Tuning a minibinder against a polymer-forming cytoskeletal protein

The target is a protein of the polymer-forming cytoskeletal family from Campylobacterales, and the sequence used here may be just one domain of it. The binding site lies mostly on beta strands near the start of this chain.

Target sequence: MNLSCNLYVDGEFEGIIHSKKEVNIGKNGHIKGDVHTQRLVVQGYIEGSVSAQRVEIKAAGRVNGTIESAELVIEAKGIFEGSSIVKDATPAPTPQTLEIKKQELKA

Starting minibinder, 75 residues: SNRFIFARPFKRGDDEWLIVINSKKSNYTKKELEEMVRRALEALDYFLEERGFASEEEAEKERAEFEAELKELLA

Structure prediction before any mutation:
């Protein structure tokens, strides 16, 4: 799938997604393969490789594999398993950003 | 292999979006298709609420058109 527009994808997809803009993996989305975009929002599940300038993993989102990005934001309860590779990024991202979104009533 | 069960473009200002429901299955029950329609409507509601349409009246029109298209899919 090769797009010059924004994409919202749901359901099961296996292969390569390429967008020049934003890709949003819906909460029922289950992607196996590679995603190349400018911005990625993950509400569902990705297994494989991601390359984007900005990646945001939402509270229900999960990425298993490799993320290459300039900016990676993981909301509380978002899950990333694997390797992160930095693209032209500020050298010292704040770990506290990852924890601020973890507010939960079950403390 | 991949199957696009549903694919609908829409444009909002300068933003062009493609909403896709994809599957690796070759056949679906009507009940499964109805569930996918509900998920597509949830996706549209996300864009109407999160991406800032100019008015609630315009958002309702887009939703009604989208819902009509999805109901045609089930017929």
């Amino acid at each position: 799938m090769n797009l010059s527009c924004n994409l919202y994808v749901d359901g099961e997809f296996e292969g390569i997604i390429h967008s020049k803009k934003e890709v949003n993996i819906g909460k029922n989305g289950h992607i196996k393969g590679d995603v190349h975009t400018q911005r990625l929002v993950v509400q569902g599940y990705i297994e494989g490789s991601v390359s984007a300038q900005r990646v945001e993993i939402k509270a229900a989102g999960r990425v298993n594999g490799t993320i290459e990005s300039a900016e990676l934001v993981i909301e509380a309860k978002g899950i990333f398993e694997g390797s992160s590779i930095v693209k032209d990024a500020t050298p010292a991202p704040t770990p506290q950003t990852l924890e601020i979104k973890k507010q939960e009533l079950k403390a | 292999s991949n199957r696009f069960i549903f694919a609908r473009p829409f444009k909002r200002g300068d933003d062009e979006w493609l909403i896709v429901i994809n599957s690796k299955k070759s056949n679906y029950t009507k009940k499964e298709l109805e569930e996918m329609v509900r998920r597509a409507l949830e996706a549209l509601d996300y864009f109407l609420e999160e991406r800032g349409f100019a008015s609630e009246e315009e958002a309702e029109k887009e939703r009604a058109e989208f819902e009509a298209e999805l109901k045609e899919l089930l017929a």

Every verdict on binding comes from a predicted rating of the interface, and the structures too are computed rather than measured.

In the starting model, the binder's second strand runs alongside target residues N6 to E12, joined to them by backbone hydrogen bonds. Binder W17, I19, A43 and F47 gather around target Y8, while binder L18 and V20 rest against target L7. Farther out, binder F4 meets target M1 and F13, and salt bridges link binder K24 to target E14 and binder R51 to target E22. Each trial alters the best design so far and is judged against it.

Trial 1: what does D15S+L18G+E42D do to the starting design?

Prediction: The calculation disfavors it, and it is dropped. Binder L18, in the pairing strand, touches target L3 and L7 and forms backbone bonds with N6 and Y8. Binder D15 only grazes target N6, and E42, in the first helix, has no stable contact. The variant cannot be placed reliably. Glycine plausibly removes packing and loosens the strand, though its effect is not isolated.

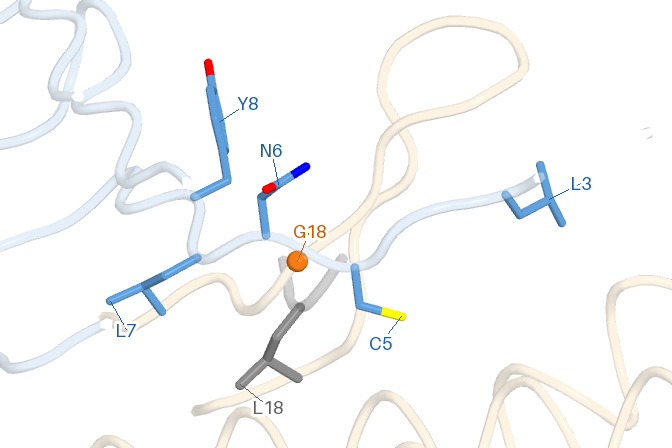
L18G near target L3, N6, L7 and Y8, with the old side chain in gray, the new residue in orange and target residues in blue. Only one of the repeated predictions is pictured each time, with dashes for its possible hydrogen bonds; the text goes by what most predictions agree on, which may be fewer bonds.

Trial 2: how does D15N+W17T+R51H fare?

Prediction: It is predicted to be tolerated, with no real change, so the starting design stays. Binder W17 spans target N6, L7, Y8 and E22, whereas the smaller threonine reaches only N6. The salt bridge from binder position 51 disappears, and N15 finds no lasting partner. These contacts seem dispensable here, perhaps because threonine suits a strand.

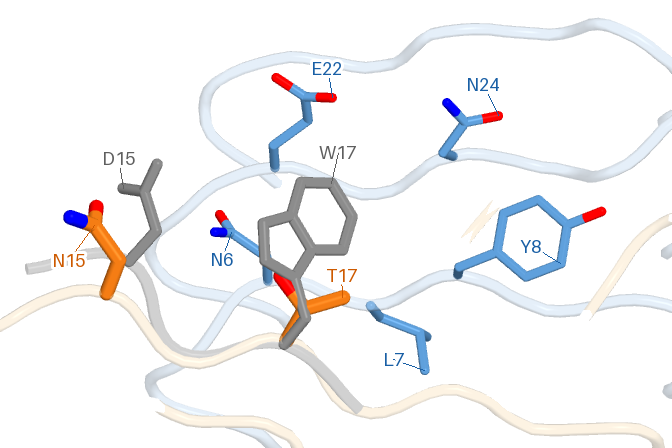
W17T and D15N with target N6, L7, Y8, E22 and N24.

Trial 3: what about L18Y+I19M+N22D, all in the pairing strand?

Prediction: The set is predicted to be harmful and is discarded. Beforehand, binder L18 lies against target L3 and L7, I19 against target Y8, and N22 against target E12 and F13. Afterward there is no trustworthy bound arrangement. Tyrosine may be too large for the leucine's space, and aspartate may be repelled by target D10 and E12.

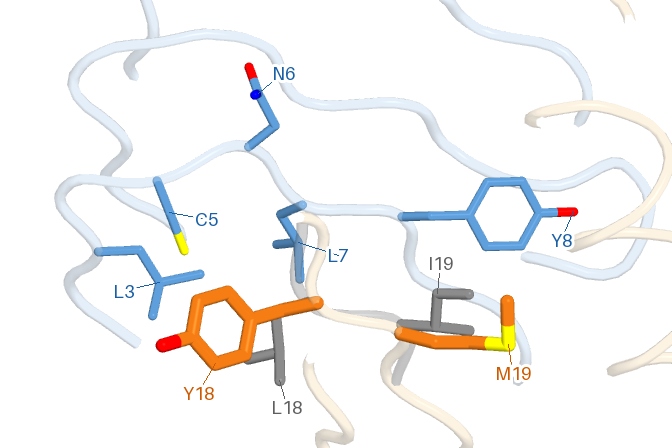
L18Y and I19M, overlaid on the earlier pose, beside target L3, L7 and Y8.

Trial 4: what happens with I21S+F47W?

Prediction: The pair is disfavored by the calculation and is not kept. Binder I21, in the pairing strand, only brushes target D10, while F47 reaches from the first helix to target Y8. The variant's placement is uncertain. Serine could destabilize the strand, or tryptophan could crowd target Y8.

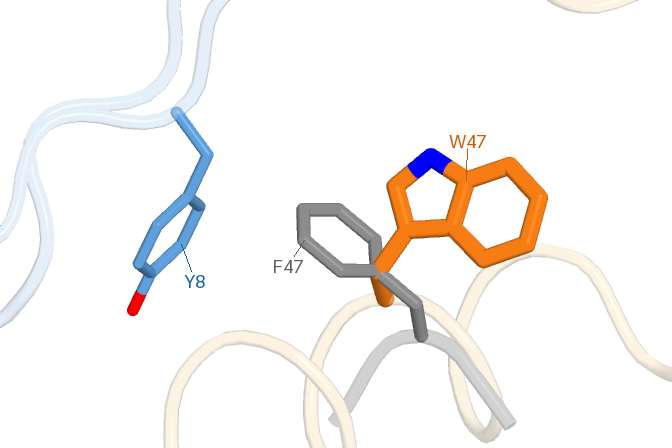
F47W beside target Y8.

Trial 5: what does I19F do on its own?

Prediction: It is predicted to be advantageous, and F19 enters the best design so far. Both side chains contact target Y8, but an aromatic ring may fit the tyrosine more broadly than isoleucine does. Elsewhere, binder E16 gains contact with target C5, and binder S23 loses its backbone bond to target E12.

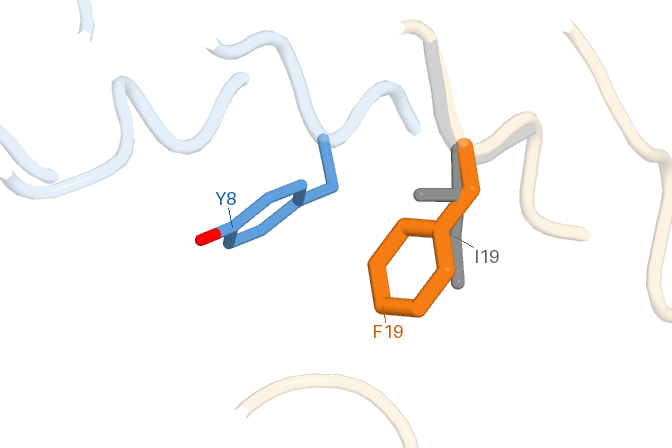
I19F beside target Y8.

Trial 6: how does F4Q+W17E+N22R compare?

Prediction: It is predicted to be severely damaging and is set aside. Binder F4, in the first strand, covers target M1 and F13, W17 lies across target N6 to Y8, and N22 pairs with target D10 and E12. No dependable complex emerges for the variant. Trading both aromatic rings for polar groups probably sacrifices nonpolar packing, and the new glutamate may repel target E22.

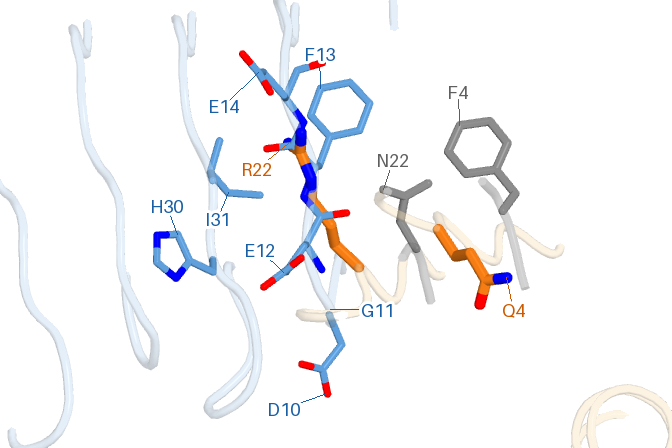
N22R and F4Q, overlaid on the earlier pose, near target D10, E12, F13 and E14.

Trial 7: what comes of E16F+F19K+R51H?

Prediction: The calculation strongly disfavors it, so nothing carries forward. Binder E16 touches target C5 and bonds to N6, F19 sits against target Y8, and R51 by now only skims target E22. The variant has no reliable placement. A charged lysine in place of the ring beside target Y8 is a reasonable suspect, but the other substitutions may contribute.

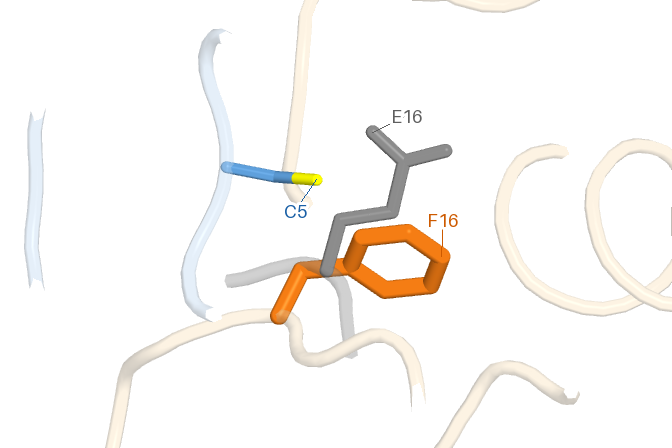
E16F beside target C5.

Trial 8: what is the effect of I21Y+N22A?

Prediction: The pair is predicted to be helpful, and both are kept. Binder Y21 lies against target D10 and G11, where isoleucine hardly reached. Binder A22 gives up asparagine's side-chain contacts with target E12, yet retains the backbone pairing and the contact with target F13. Binder S23 regains its bond to target E12, and A43 meets target D10. Either substitution could be responsible, but the pairing evidently needs no polar side chain at binder position 22.

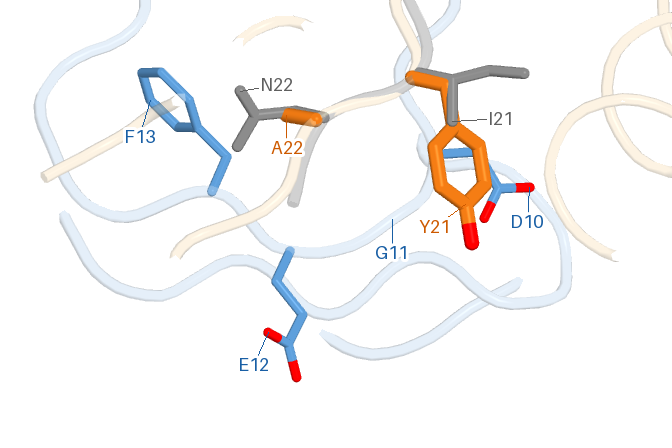
N22A and I21Y with target D10, G11, E12 and F13.

Trial 9: where does I5M+D15Q+R51F lead?

Prediction: It is favored by the calculation and becomes the best design so far. Binder I5 had no stable contact, but M5 takes over target M1 and F13 from binder F4. In the first helix, F51 reaches target Y8, as does Y46, while the outgoing arginine had no steady partner. Binder Q15 loses aspartate's faint touch on target N6. Fuller aromatic packing around target Y8 may account for part of the gain.

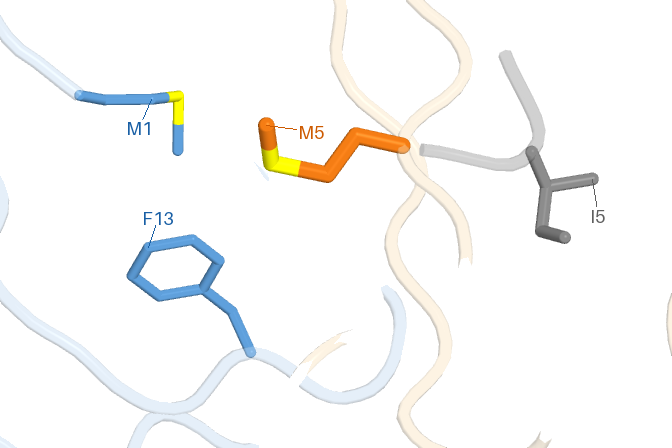
I5M near target M1 and F13, with the old binder overlaid on the new pose.

Trial 10: what does F51N do alone?

Prediction: It is predicted to be damaging, so F51 stays. Asparagine scarcely reaches target Y8, and binder Y46 loses its contact with that tyrosine too. Since only one residue changes, this is direct evidence that phenylalanine matters here, probably because its ring helps enclose target Y8.

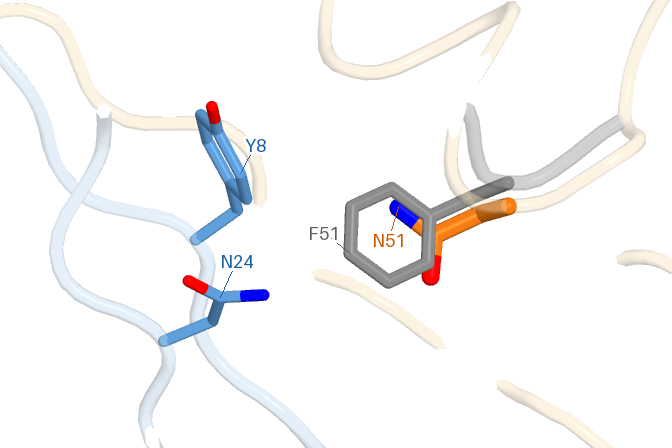
F51N with target Y8 and N24.

Trial 11: how does Y21I+L73A turn out?

Prediction: The calculation favors it, and both substitutions carry forward. Binder position 21 returns to isoleucine, exchanging its packing on target D10 and G11 for a glancing touch on D10. Position 73, in the binder's second helix, has no stable contact either way. Binder L18 also loses target L7, and Y46 loses a contact with target K27. The contacts do not explain the gain, though they suggest binder Y21 was not essential.

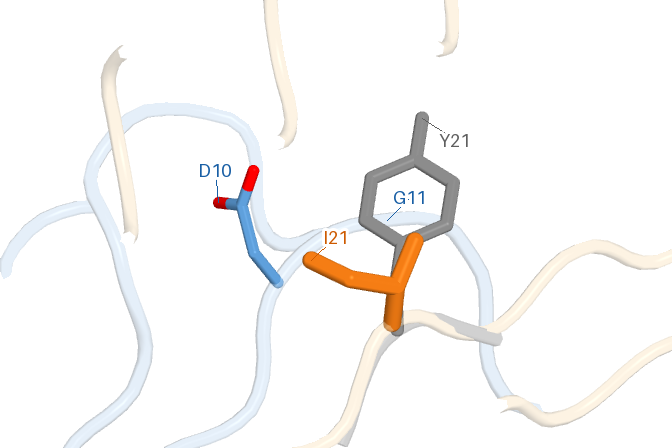
Y21I beside target D10 and G11.

Trial 12: what follows from F10Y+E56P+L70F?

Prediction: The set is predicted to be advantageous and is adopted. Position 10 is in the binder's first strand and the others are in its second helix. None holds a target contact before or after. An effect on the binder's own fold is possible, but the interface offers no explanation.

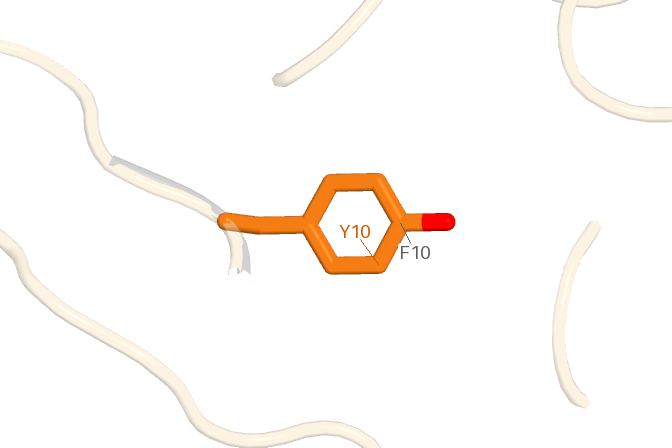
F10Y, with no target residue close enough to draw.

Trial 13: what about R12K+L33R?

Prediction: It is predicted to be harmless but brings no gain, and is not kept. Binder position 12, in the first strand, stays positive, while position 33, in the first helix, acquires a charge. Neither engages the target in either form.

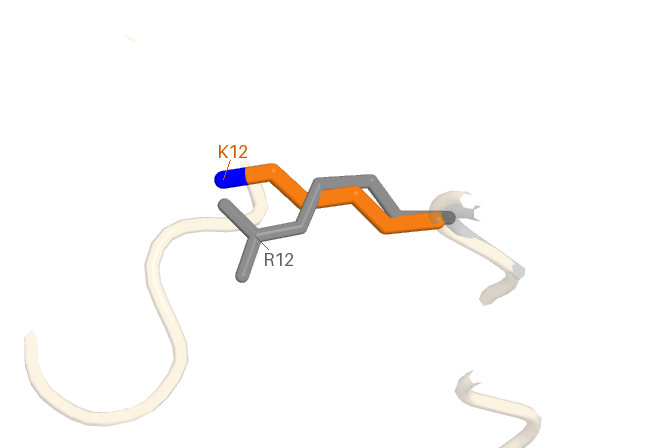
R12K, with no target residue in drawing range.

Trial 14: and R12K+E49K?

Prediction: The calculation is indifferent, and the best design so far stands. The charge reverses at binder position 49 in the first helix, but neither changed position has a steady target partner before or after.

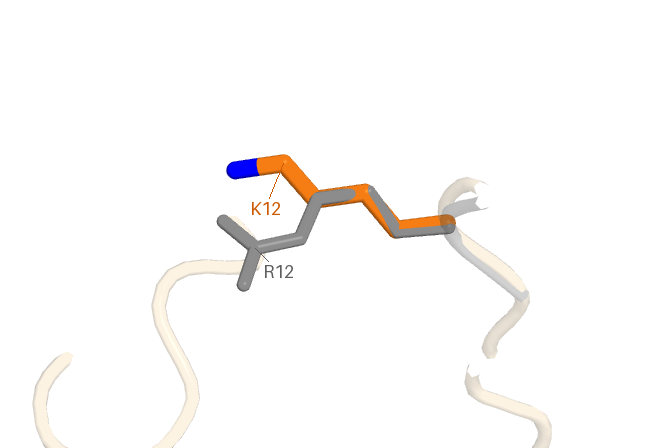
R12K in this variant, with no target residue near enough to show.

Trial 15: what does P9E+T29S+E35R do?

Prediction: It is predicted to be tolerated, leaving things about level, and is not adopted. These positions lie in the binder's first strand, a loop and the first helix, all without lasting target contacts. Binder L18 recovers its contact with target L7, to no evident benefit.

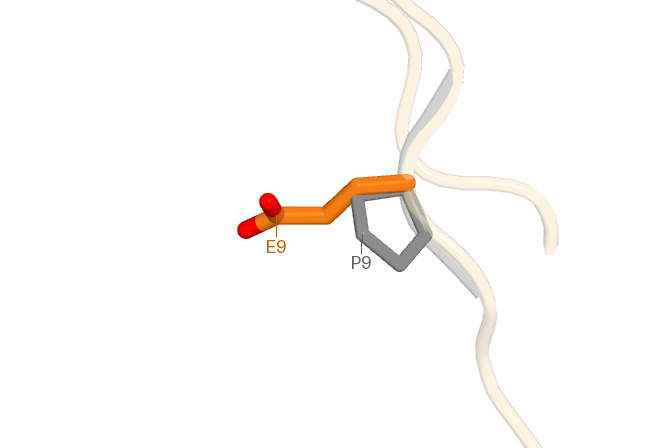
P9E, with no target residue close enough to draw.

Trial 16: how does N27K+E34D+E72A fare?

Prediction: It is predicted to be neutral, and the design stays as it is. The substitutions fall in a binder loop and both helices, and neither the old nor the new residues hold on to the target.

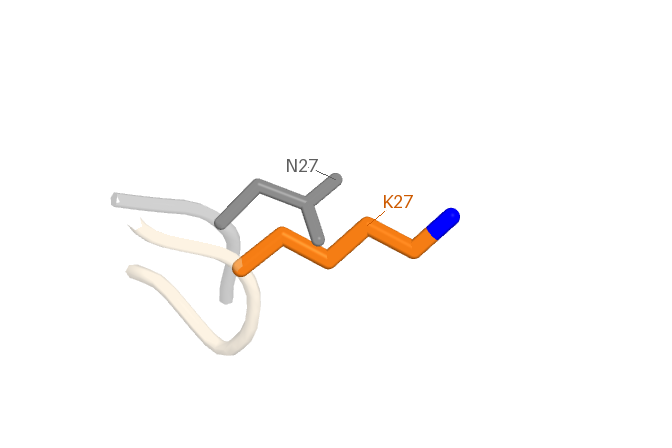
N27K, with no target residue in drawing range.

Trial 17: what happens with W17Q+L18H?

Prediction: The pair is predicted to be very harmful and is rejected. Binder W17 now covers target N6, L7, Y8, E22 and N24, while L18 touches target L3 and pairs with N6 and Y8. The variant cannot be positioned with confidence. Since losing tryptophan was tolerated in trial 2, suspicion falls on polar histidine replacing leucine, although glutamine need not behave like threonine.

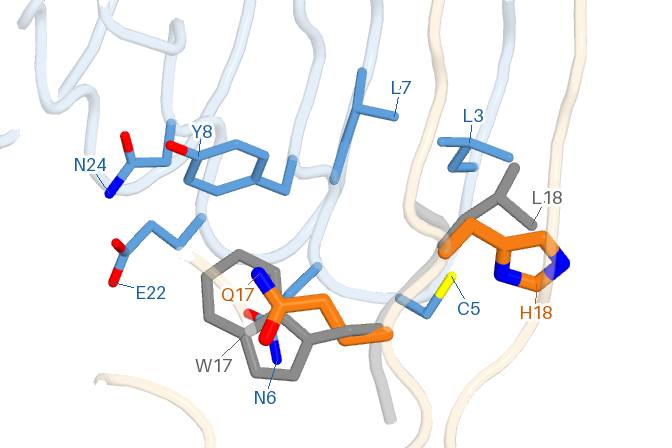
W17Q and L18H, overlaid on the earlier pose, with target L3, N6, L7, Y8, E22 and N24.

Trial 18: what is the effect of R39K+F47N, both in the first helix?

Prediction: It is heavily disfavored by the calculation and is not kept. Binder K39 still touches target N28, and N47 still touches target Y8, but binder E16 loses target C5 and W17 loses target N24. Arginine to lysine is the milder change, so the missing ring at position 47 is the likelier cause. A small amide can touch a tyrosine without covering it as phenylalanine does.

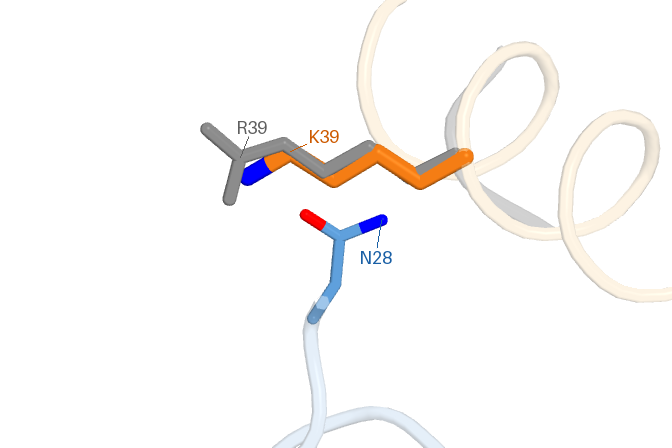
R39K beside target N28.

The overall best is the design from trial 12, which carries I5M+F10Y+D15Q+I19F+N22A+R51F+E56P+L70F+L73A. The calculation strongly favors it over the start, and its interface is predicted with confidence.

Final sequence: SNRFMFARPYKRGDQEWLFVIASKKSNYTKKELEEMVRRALEALDYFLEEFGFASPEEAEKERAEFEAEFKEALA

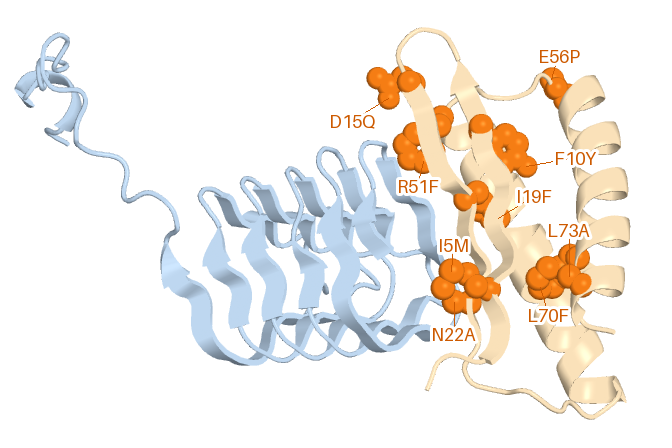
The whole final complex, with the target in pale blue, the binder in pale orange and side chains that differ from the start as orange spheres.

Against this target, the predictions favor a binder strand that pairs with the backbone from target N6 to E12, here through binder E16, L18, V20, A22 and S23. Nonpolar side chains suit its middle: leucine at 18 against target L3, valine at 20 against target L7 and V9, and a small alanine at 22 against target F13, which binder M5 also covers. Binder K24 keeps its salt bridge to target E14, though no trial tests it.

They also favor aromatic rings around target Y8, supplied by binder W17, F19, Y46, F47 and F51. Single substitutions support phenylalanine at 19 and 51, the support at 47 comes from combined changes, and position 17 can accept threonine in at least one setting. Charge changes away from the interface make little difference. What the predictions argue against, mostly from combined substitutions, is replacing binder L18 or F47, placing a charge at binder position 19 or 22, and trading the phenylalanines around target Y8 for polar side chains.